Designing a minibinder against a DUF6950 domain-containing protein

The binder covers a helix near the start of this DUF6950 domain-containing protein, the loops at either end of that helix, and a strand and loop from later in the chain. The surface mixes charged side chains with hydrophobic ones. All structures and binding outcomes here come from computation, and none is measured in an experiment.

Target sequence: MLIKKTDWNILLDEFIAKNRFKGFAWGSWDCCKFSNACIKSMTGKDLIPKQLKWKTEAEAMRSIKEYGKTLSKSIAKACKEKGVMQVDKAFMQKGDLVVYKEESELVGISDGFKVLTPSDDMVVAKQNVEIISVWRVSNG

Starting binder sequence: SAARRERQLAVYLEFLVKQRPELEARLAGVQAAPDAGSPLNQRTISRLKTMLDINAAHYAQFLPEYERARAERLAGGDDD

Here is the predicted structure of the unmutated complex.
Amino acid sequence: MLIKKTDWNILLDEFIAKNRFKGFAWGSWDCCKFSNACIKSMTGKDLIPKQLKWKTEAEAMRSIKEYGKTLSKSIAKACKEKGVMQVDKAFMQKGDLVVYKEESELVGISDGFKVLTPSDDMVVAKQNVEIISVWRVSNG
Amino acid sequence: SAARRERQLAVYLEFLVKQRPELEARLAGVQAAPDAGSPLNQRTISRLKTMLDINAAHYAQFLPEYERARAERLAGGDDD
């Protein structure tokens, strides 16, 4: 069960600030690994099941397909297993895990207004994304 | 491209400018609290001070990079 620490808000801010300029890398700092690391900063525990590992795009896509078929379904499965609740996307808030769509399905962490995700050379804040689902870790 | 990099850096620098007074207010609030000496609040104070240091360091580091990307865009040097 994932539960936010008392000081989760500052822990998330500190984590983003310290890692703002890490660039995208499959297996270590892709949209899933970034989102998991943010959740871990807030809770002390991983969202992603420990047996799921990848180092390349092909391995990531295979892991997603085998685990839950699509990224959206895989995130929903992992969230349900860890007690992370879906919320109405109209009420997205800071710290929420956001599944959204561009050319493909992606995941990131809400800063309250935009969705944070790694890009080539830094974490960027995307706005006006097509939100598929929003997931919130309990405060306890 | 220089234009894309300029936009990304502008957004981040704007965030840093807005973030700094919020961090300062949070720090002052925790320091003024009756329970400022508690272990939790001392950890929060330490983290807020670290974030202020990172804020200043990132602004100093990325302002010149923003200015360079902007100059390249204005000169028509957007070739990447």

The 80-residue binder meets the target with its first and second helices. Each design is made from, and compared with, the parent sequence, meaning the best so far.

If we swap in R26E, does the binder hold onto the target any differently? Prediction: yes, it loses hold. R26, on the binder's first helix, forms a salt bridge with target D13. Glutamate puts a negative charge there, which probably repels the aspartate, and the variant has no reliable placement on the target.

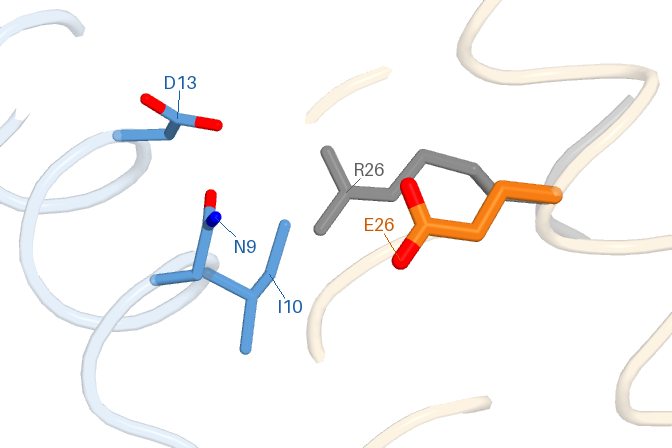
R26E near target N9, I10 and D13, with the old side chain gray, the new one orange and target residues blue. These views use one predicted model apiece and draw its polar contacts as dashes; the text follows the consensus of the predictions, so the two can differ.

Is the interaction with the target likely to be reinforced by M51Y? Prediction: no, it is likely undermined. M51, on the binder's second helix, lies against target I10, D13 and E14. A rigid aromatic ring may fit there less easily than flexible methionine, although the tyrosine's own contacts are uncertain.

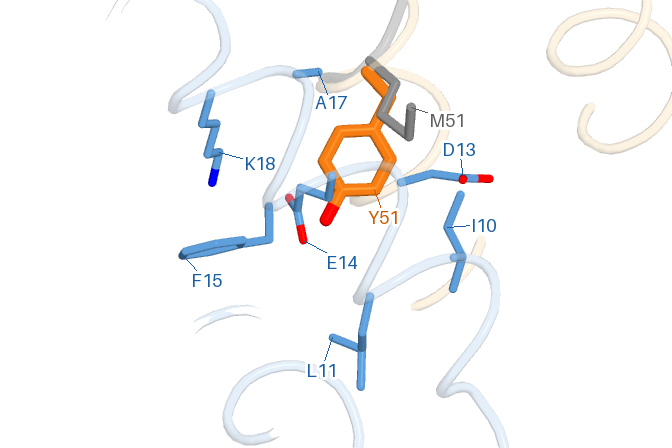
M51Y, overlaid on the earlier design's pose, near target I10, D13, E14 and A17.

Say whether R26H hurts or helps binding to the target. Prediction: neither; it fares about the same, and the parent sequence stays. Histidine is shorter than arginine and mostly neutral, and its position relative to target D13 is unresolved. Losing the salt bridge may matter less than placing an acid opposite that aspartate.

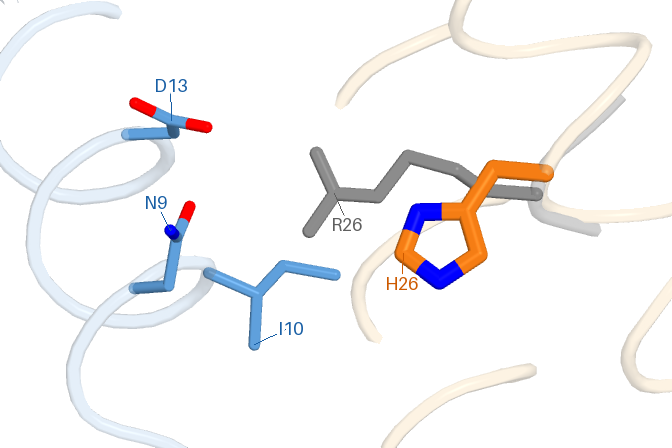
R26H near target N9, I10 and D13.

Will Q8K let the binder engage the target more strongly? Prediction: yes, more strongly. Q8, on the binder's first helix, rests against target V124. Lysine instead hydrogen-bonds to target S119 and forms salt bridges with D120 and D121, so its slender, positively charged side chain seems to suit this acidic loop. Q8K joins the parent sequence.

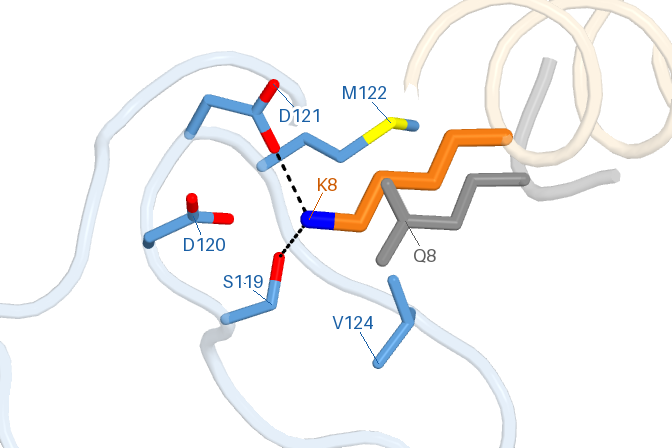
Q8K near target S119, D120, D121 and V124.

With Y12L/M51W swapped in, does the binder's hold change? Prediction: yes, it loses much of its hold. Binder Y12 lies against target R20, F21 and M122, and binder M51 against D13 and E14. Leucine offers less surface, while tryptophan may crowd the target helix. The variant's binding mode is uncertain, and neither change can be blamed alone.

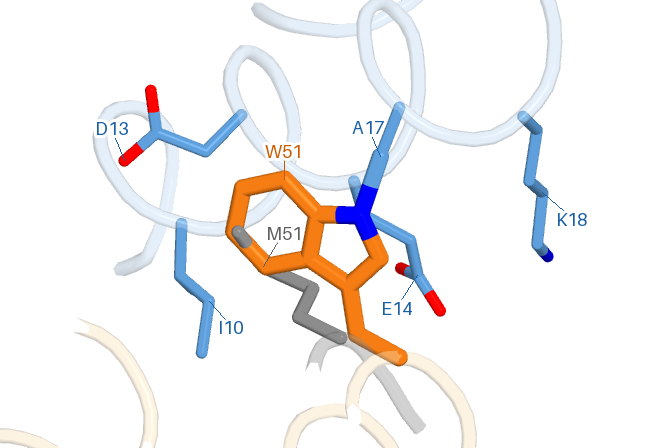
M51W near target I10, D13, E14 and A17.

Is T44K likely to reinforce the interaction? Prediction: no, it is likely undermined badly. T44, on the binder's second helix, only grazes target I10. A long, charged lysine may be hard to accommodate beside that hydrophobic side chain, but no dependable model of the complex confirms this.

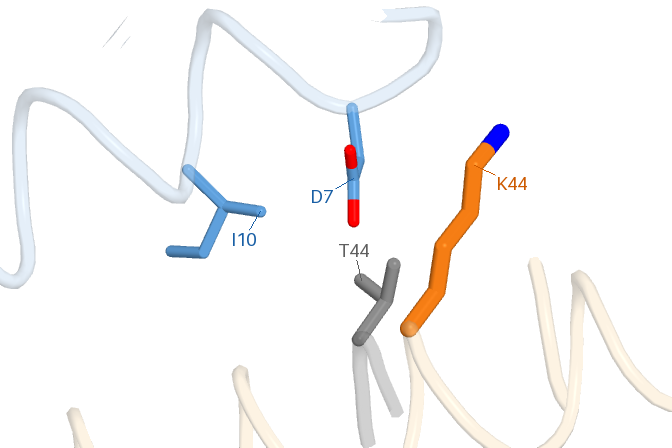
T44K near target D7 and I10.

Say whether F15Y/I54V hurts or helps binding. Prediction: it hurts greatly. Binder F15 brushes target R20 from the first helix, while binder I54 sits against target A17 and K18 from the second. The changes add a hydroxyl to one and trim a carbon from the other. Either could disturb the fit, and the new contacts are unknown.

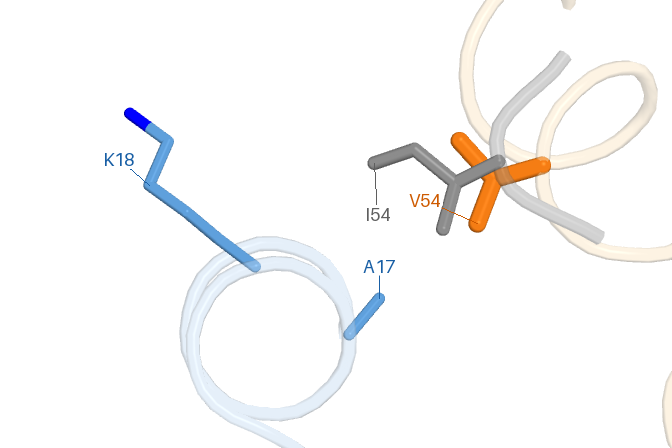
I54V near target A17 and K18.

Will K8Q/I54L let the binder engage more strongly? Prediction: no, less strongly. Glutamine removes the charge that binder K8 offers target D120 and D121, and leucine rearranges the branching beside target A17 and K18. No clear pose emerges. Undoing Q8K could explain the decline, so leucine's own effect remains open.

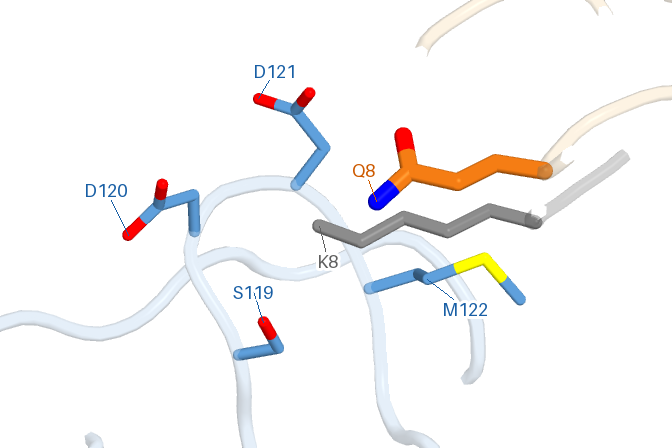
K8Q near target S119, D120 and D121.

If we swap in I54T, does the binder hold on any differently? Prediction: yes, its hold is far weaker. Binder I54 supplies a hydrophobic surface to target A17 and K18, whose side chain is largely hydrocarbon. Smaller, polar threonine probably covers them poorly, though its placement is unreliable.

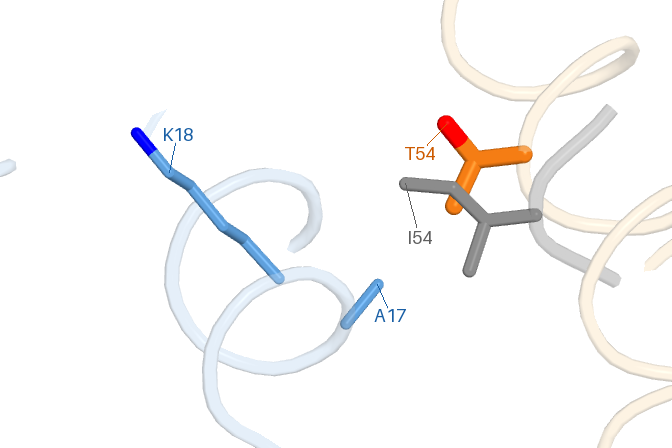
I54T near target A17 and K18.

Is the interaction likely to be reinforced by R47M? Prediction: no, it is likely undermined severely. R47, on the binder's second helix, lies along target I10, L11 and E14 and forms a salt bridge with E14. Methionine keeps a flexible hydrophobic chain but has no charge. The variant finds no settled position, suggesting that hydrophobic contact alone is insufficient.

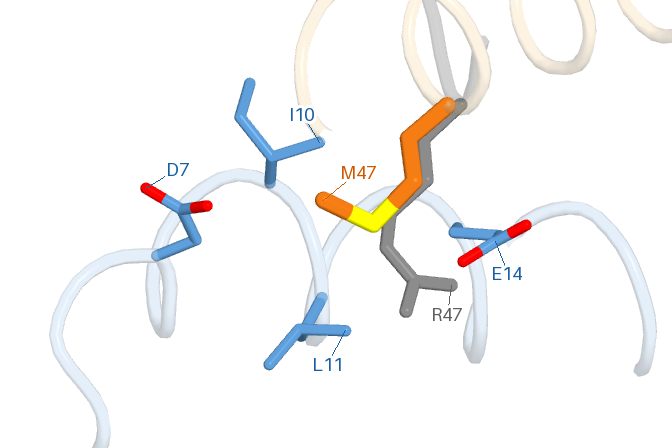
R47M near target D7, I10, L11 and E14.

Say whether K8V/R47W hurts or helps binding. Prediction: it hurts a great deal. Valine cannot reproduce binder K8's bonds to target S119, D120 and D121, nor can tryptophan replace binder R47's salt bridge to E14. Both losses may contribute, but the variant is too uncertainly placed to separate them.

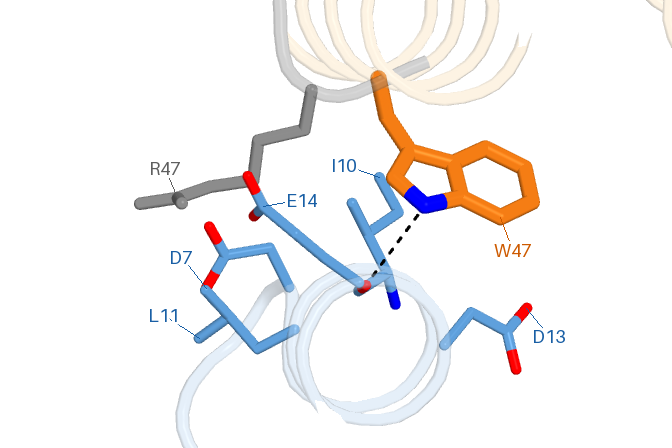
R47W near target D7, I10, L11 and E14.

Will R26K/R47F let the binder engage more strongly? Prediction: no, far less strongly. Binder R26 pairs with target D13 while lying near the like charge of target K94, and lysine keeps that positive charge. Phenylalanine gives up binder R47's pairing with target E14. That loss would fit the R47M result, but the changes are untested separately and the pose is doubtful.

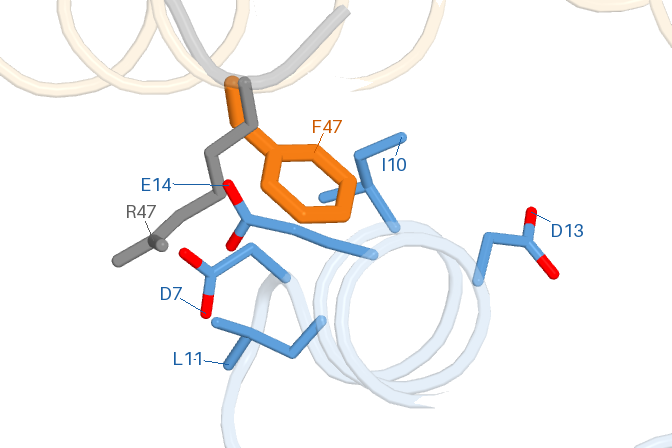
R47F, overlaid on the earlier design's pose, near target D7, I10, L11 and E14.

If we swap in R5N/T50Y, does the hold differ? Prediction: yes, it weakens sharply. R5, on the binder's first helix, forms a salt bridge with target D121, and T50, on the second, skims target E14 and K18. Lost charge or added bulk could be responsible; without a trustworthy pose, we cannot tell which.

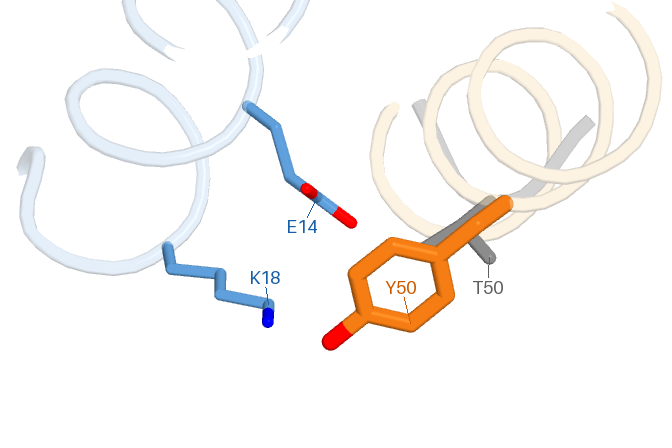
T50Y near target E14 and K18.

Is Q61E likely to reinforce the interaction? Prediction: yes, it is likely reinforced. Position 61 is on the binder's second helix, and neither glutamine nor glutamate makes lasting contact with the target. The contacts therefore do not explain the gain. Q61E joins Q8K in the parent sequence.

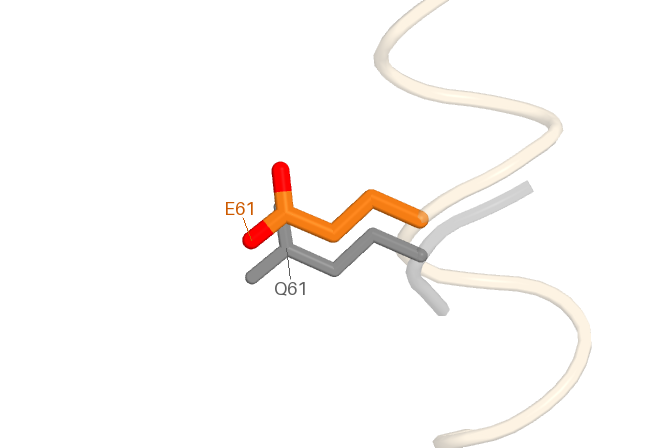
Q61E, with no target residue close enough to draw.

Say whether R47Q hurts or helps binding. Prediction: it hurts severely. In this parent sequence, binder R47 forms salt bridges with target D7 and E14 and leans on I10 and L11. Glutamine is shorter and uncharged, and the variant cannot be placed reliably. Since methionine also fares badly, arginine's combination of reach and charge probably matters.

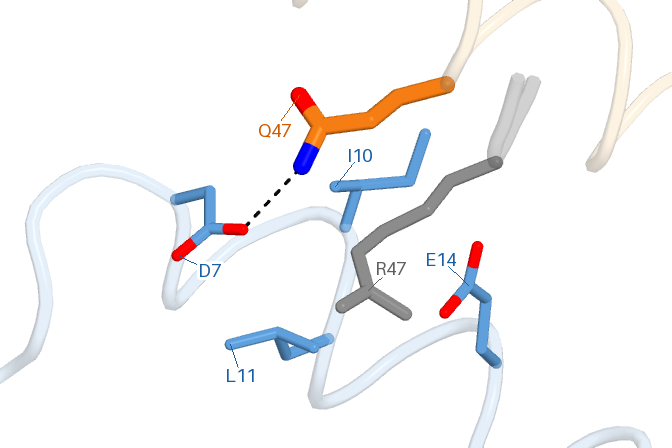
R47Q near target D7, I10, L11 and E14.

Will K8R let the binder engage more strongly? Prediction: no, far less strongly. Here binder K8 bonds to target S119, D120 and D121 and also contacts M122 and V124. Arginine keeps the charge, so charge alone is apparently insufficient. Its broader, flat tip may fit poorly, though its contacts are unresolved.

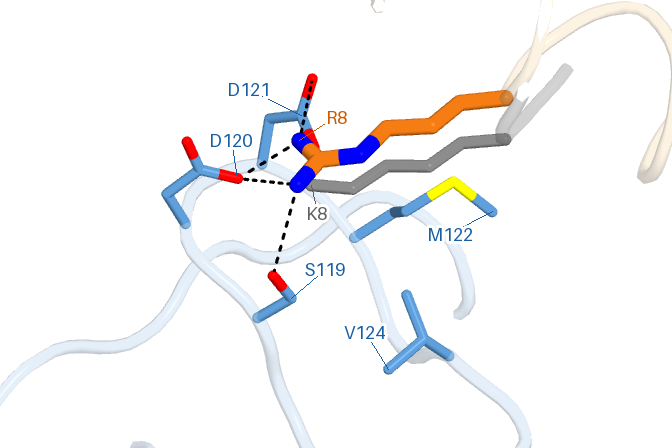
K8R near target S119, D120, D121, M122 and V124.

If we swap in Y12K/K18R, does the binder hold on any differently? Prediction: yes, it holds on far better. Binder Y12 lies against target R20, F21 and M122, whereas K12 contacts F21 and D121 and forms a salt bridge with D121. Binder position 18, also on the first helix, has no sustained target contact as either residue.

The surrounding contacts shift too. Binder F15 settles against target R20 and F21, and binder L16 against F21. Binder R5 and K8 lose their salt bridges to D121, and K8 its hydrogen bond to S119. Fuller coverage of F21 may underlie the gain, but neither change is tested alone, and both are carried forward.

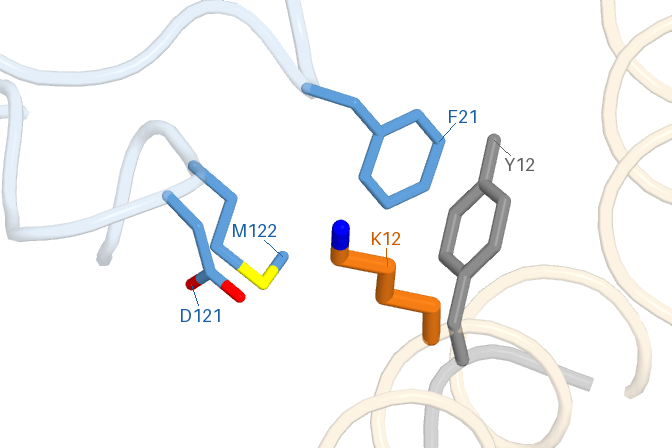
Y12K near target F21, D121 and M122, with the old binder overlaid on the new pose.

The best design overall carries Q8K/Y12K/K18R/Q61E. It is predicted to bind far better than the start, with a confidently modelled interface.

Final binder sequence: SAARRERKLAVKLEFLVRQRPELEARLAGVQAAPDAGSPLNQRTISRLKTMLDINAAHYAEFLPEYERARAERLAGGDDD

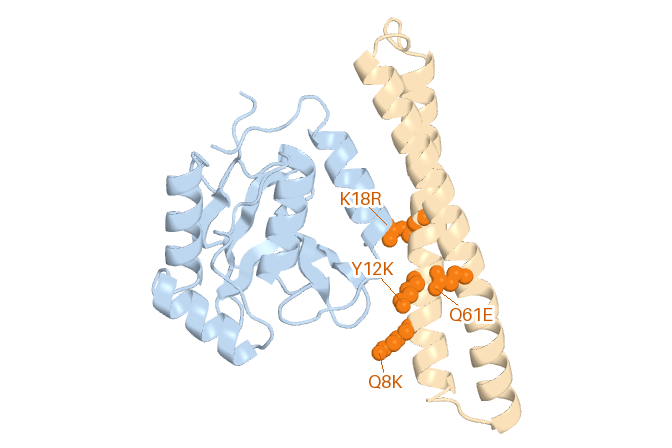
The whole final complex, with the target pale blue, the binder pale orange and side chains that differ from the start as orange spheres.

Along the target's helix, the predictions favor positive charges facing the acids, with hydrophobic contact between them. Binder R47 has the clearest support, reaching target D7 and E14 across I10 and L11. Binder R43 also pairs with D7, and R26 with D13, where histidine is tolerated. Binder T44 and L48 cover target I10, flexible M51 lies along D13, E14 and A17, and hydrophobic I54 meets K18.

Beyond the helix, the favored design surrounds target F21 with binder F15, L16, H58 and F62, while K12 touches that ring and pairs with target D121. Lysine is favored at binder position 8 before Y12K/K18R, though its role afterward is less clear.

The predictions argue against an acid at binder position 26, lysine at 44, an uncharged residue at 47, a large ring at 51, a small polar residue at 54 and arginine at 8.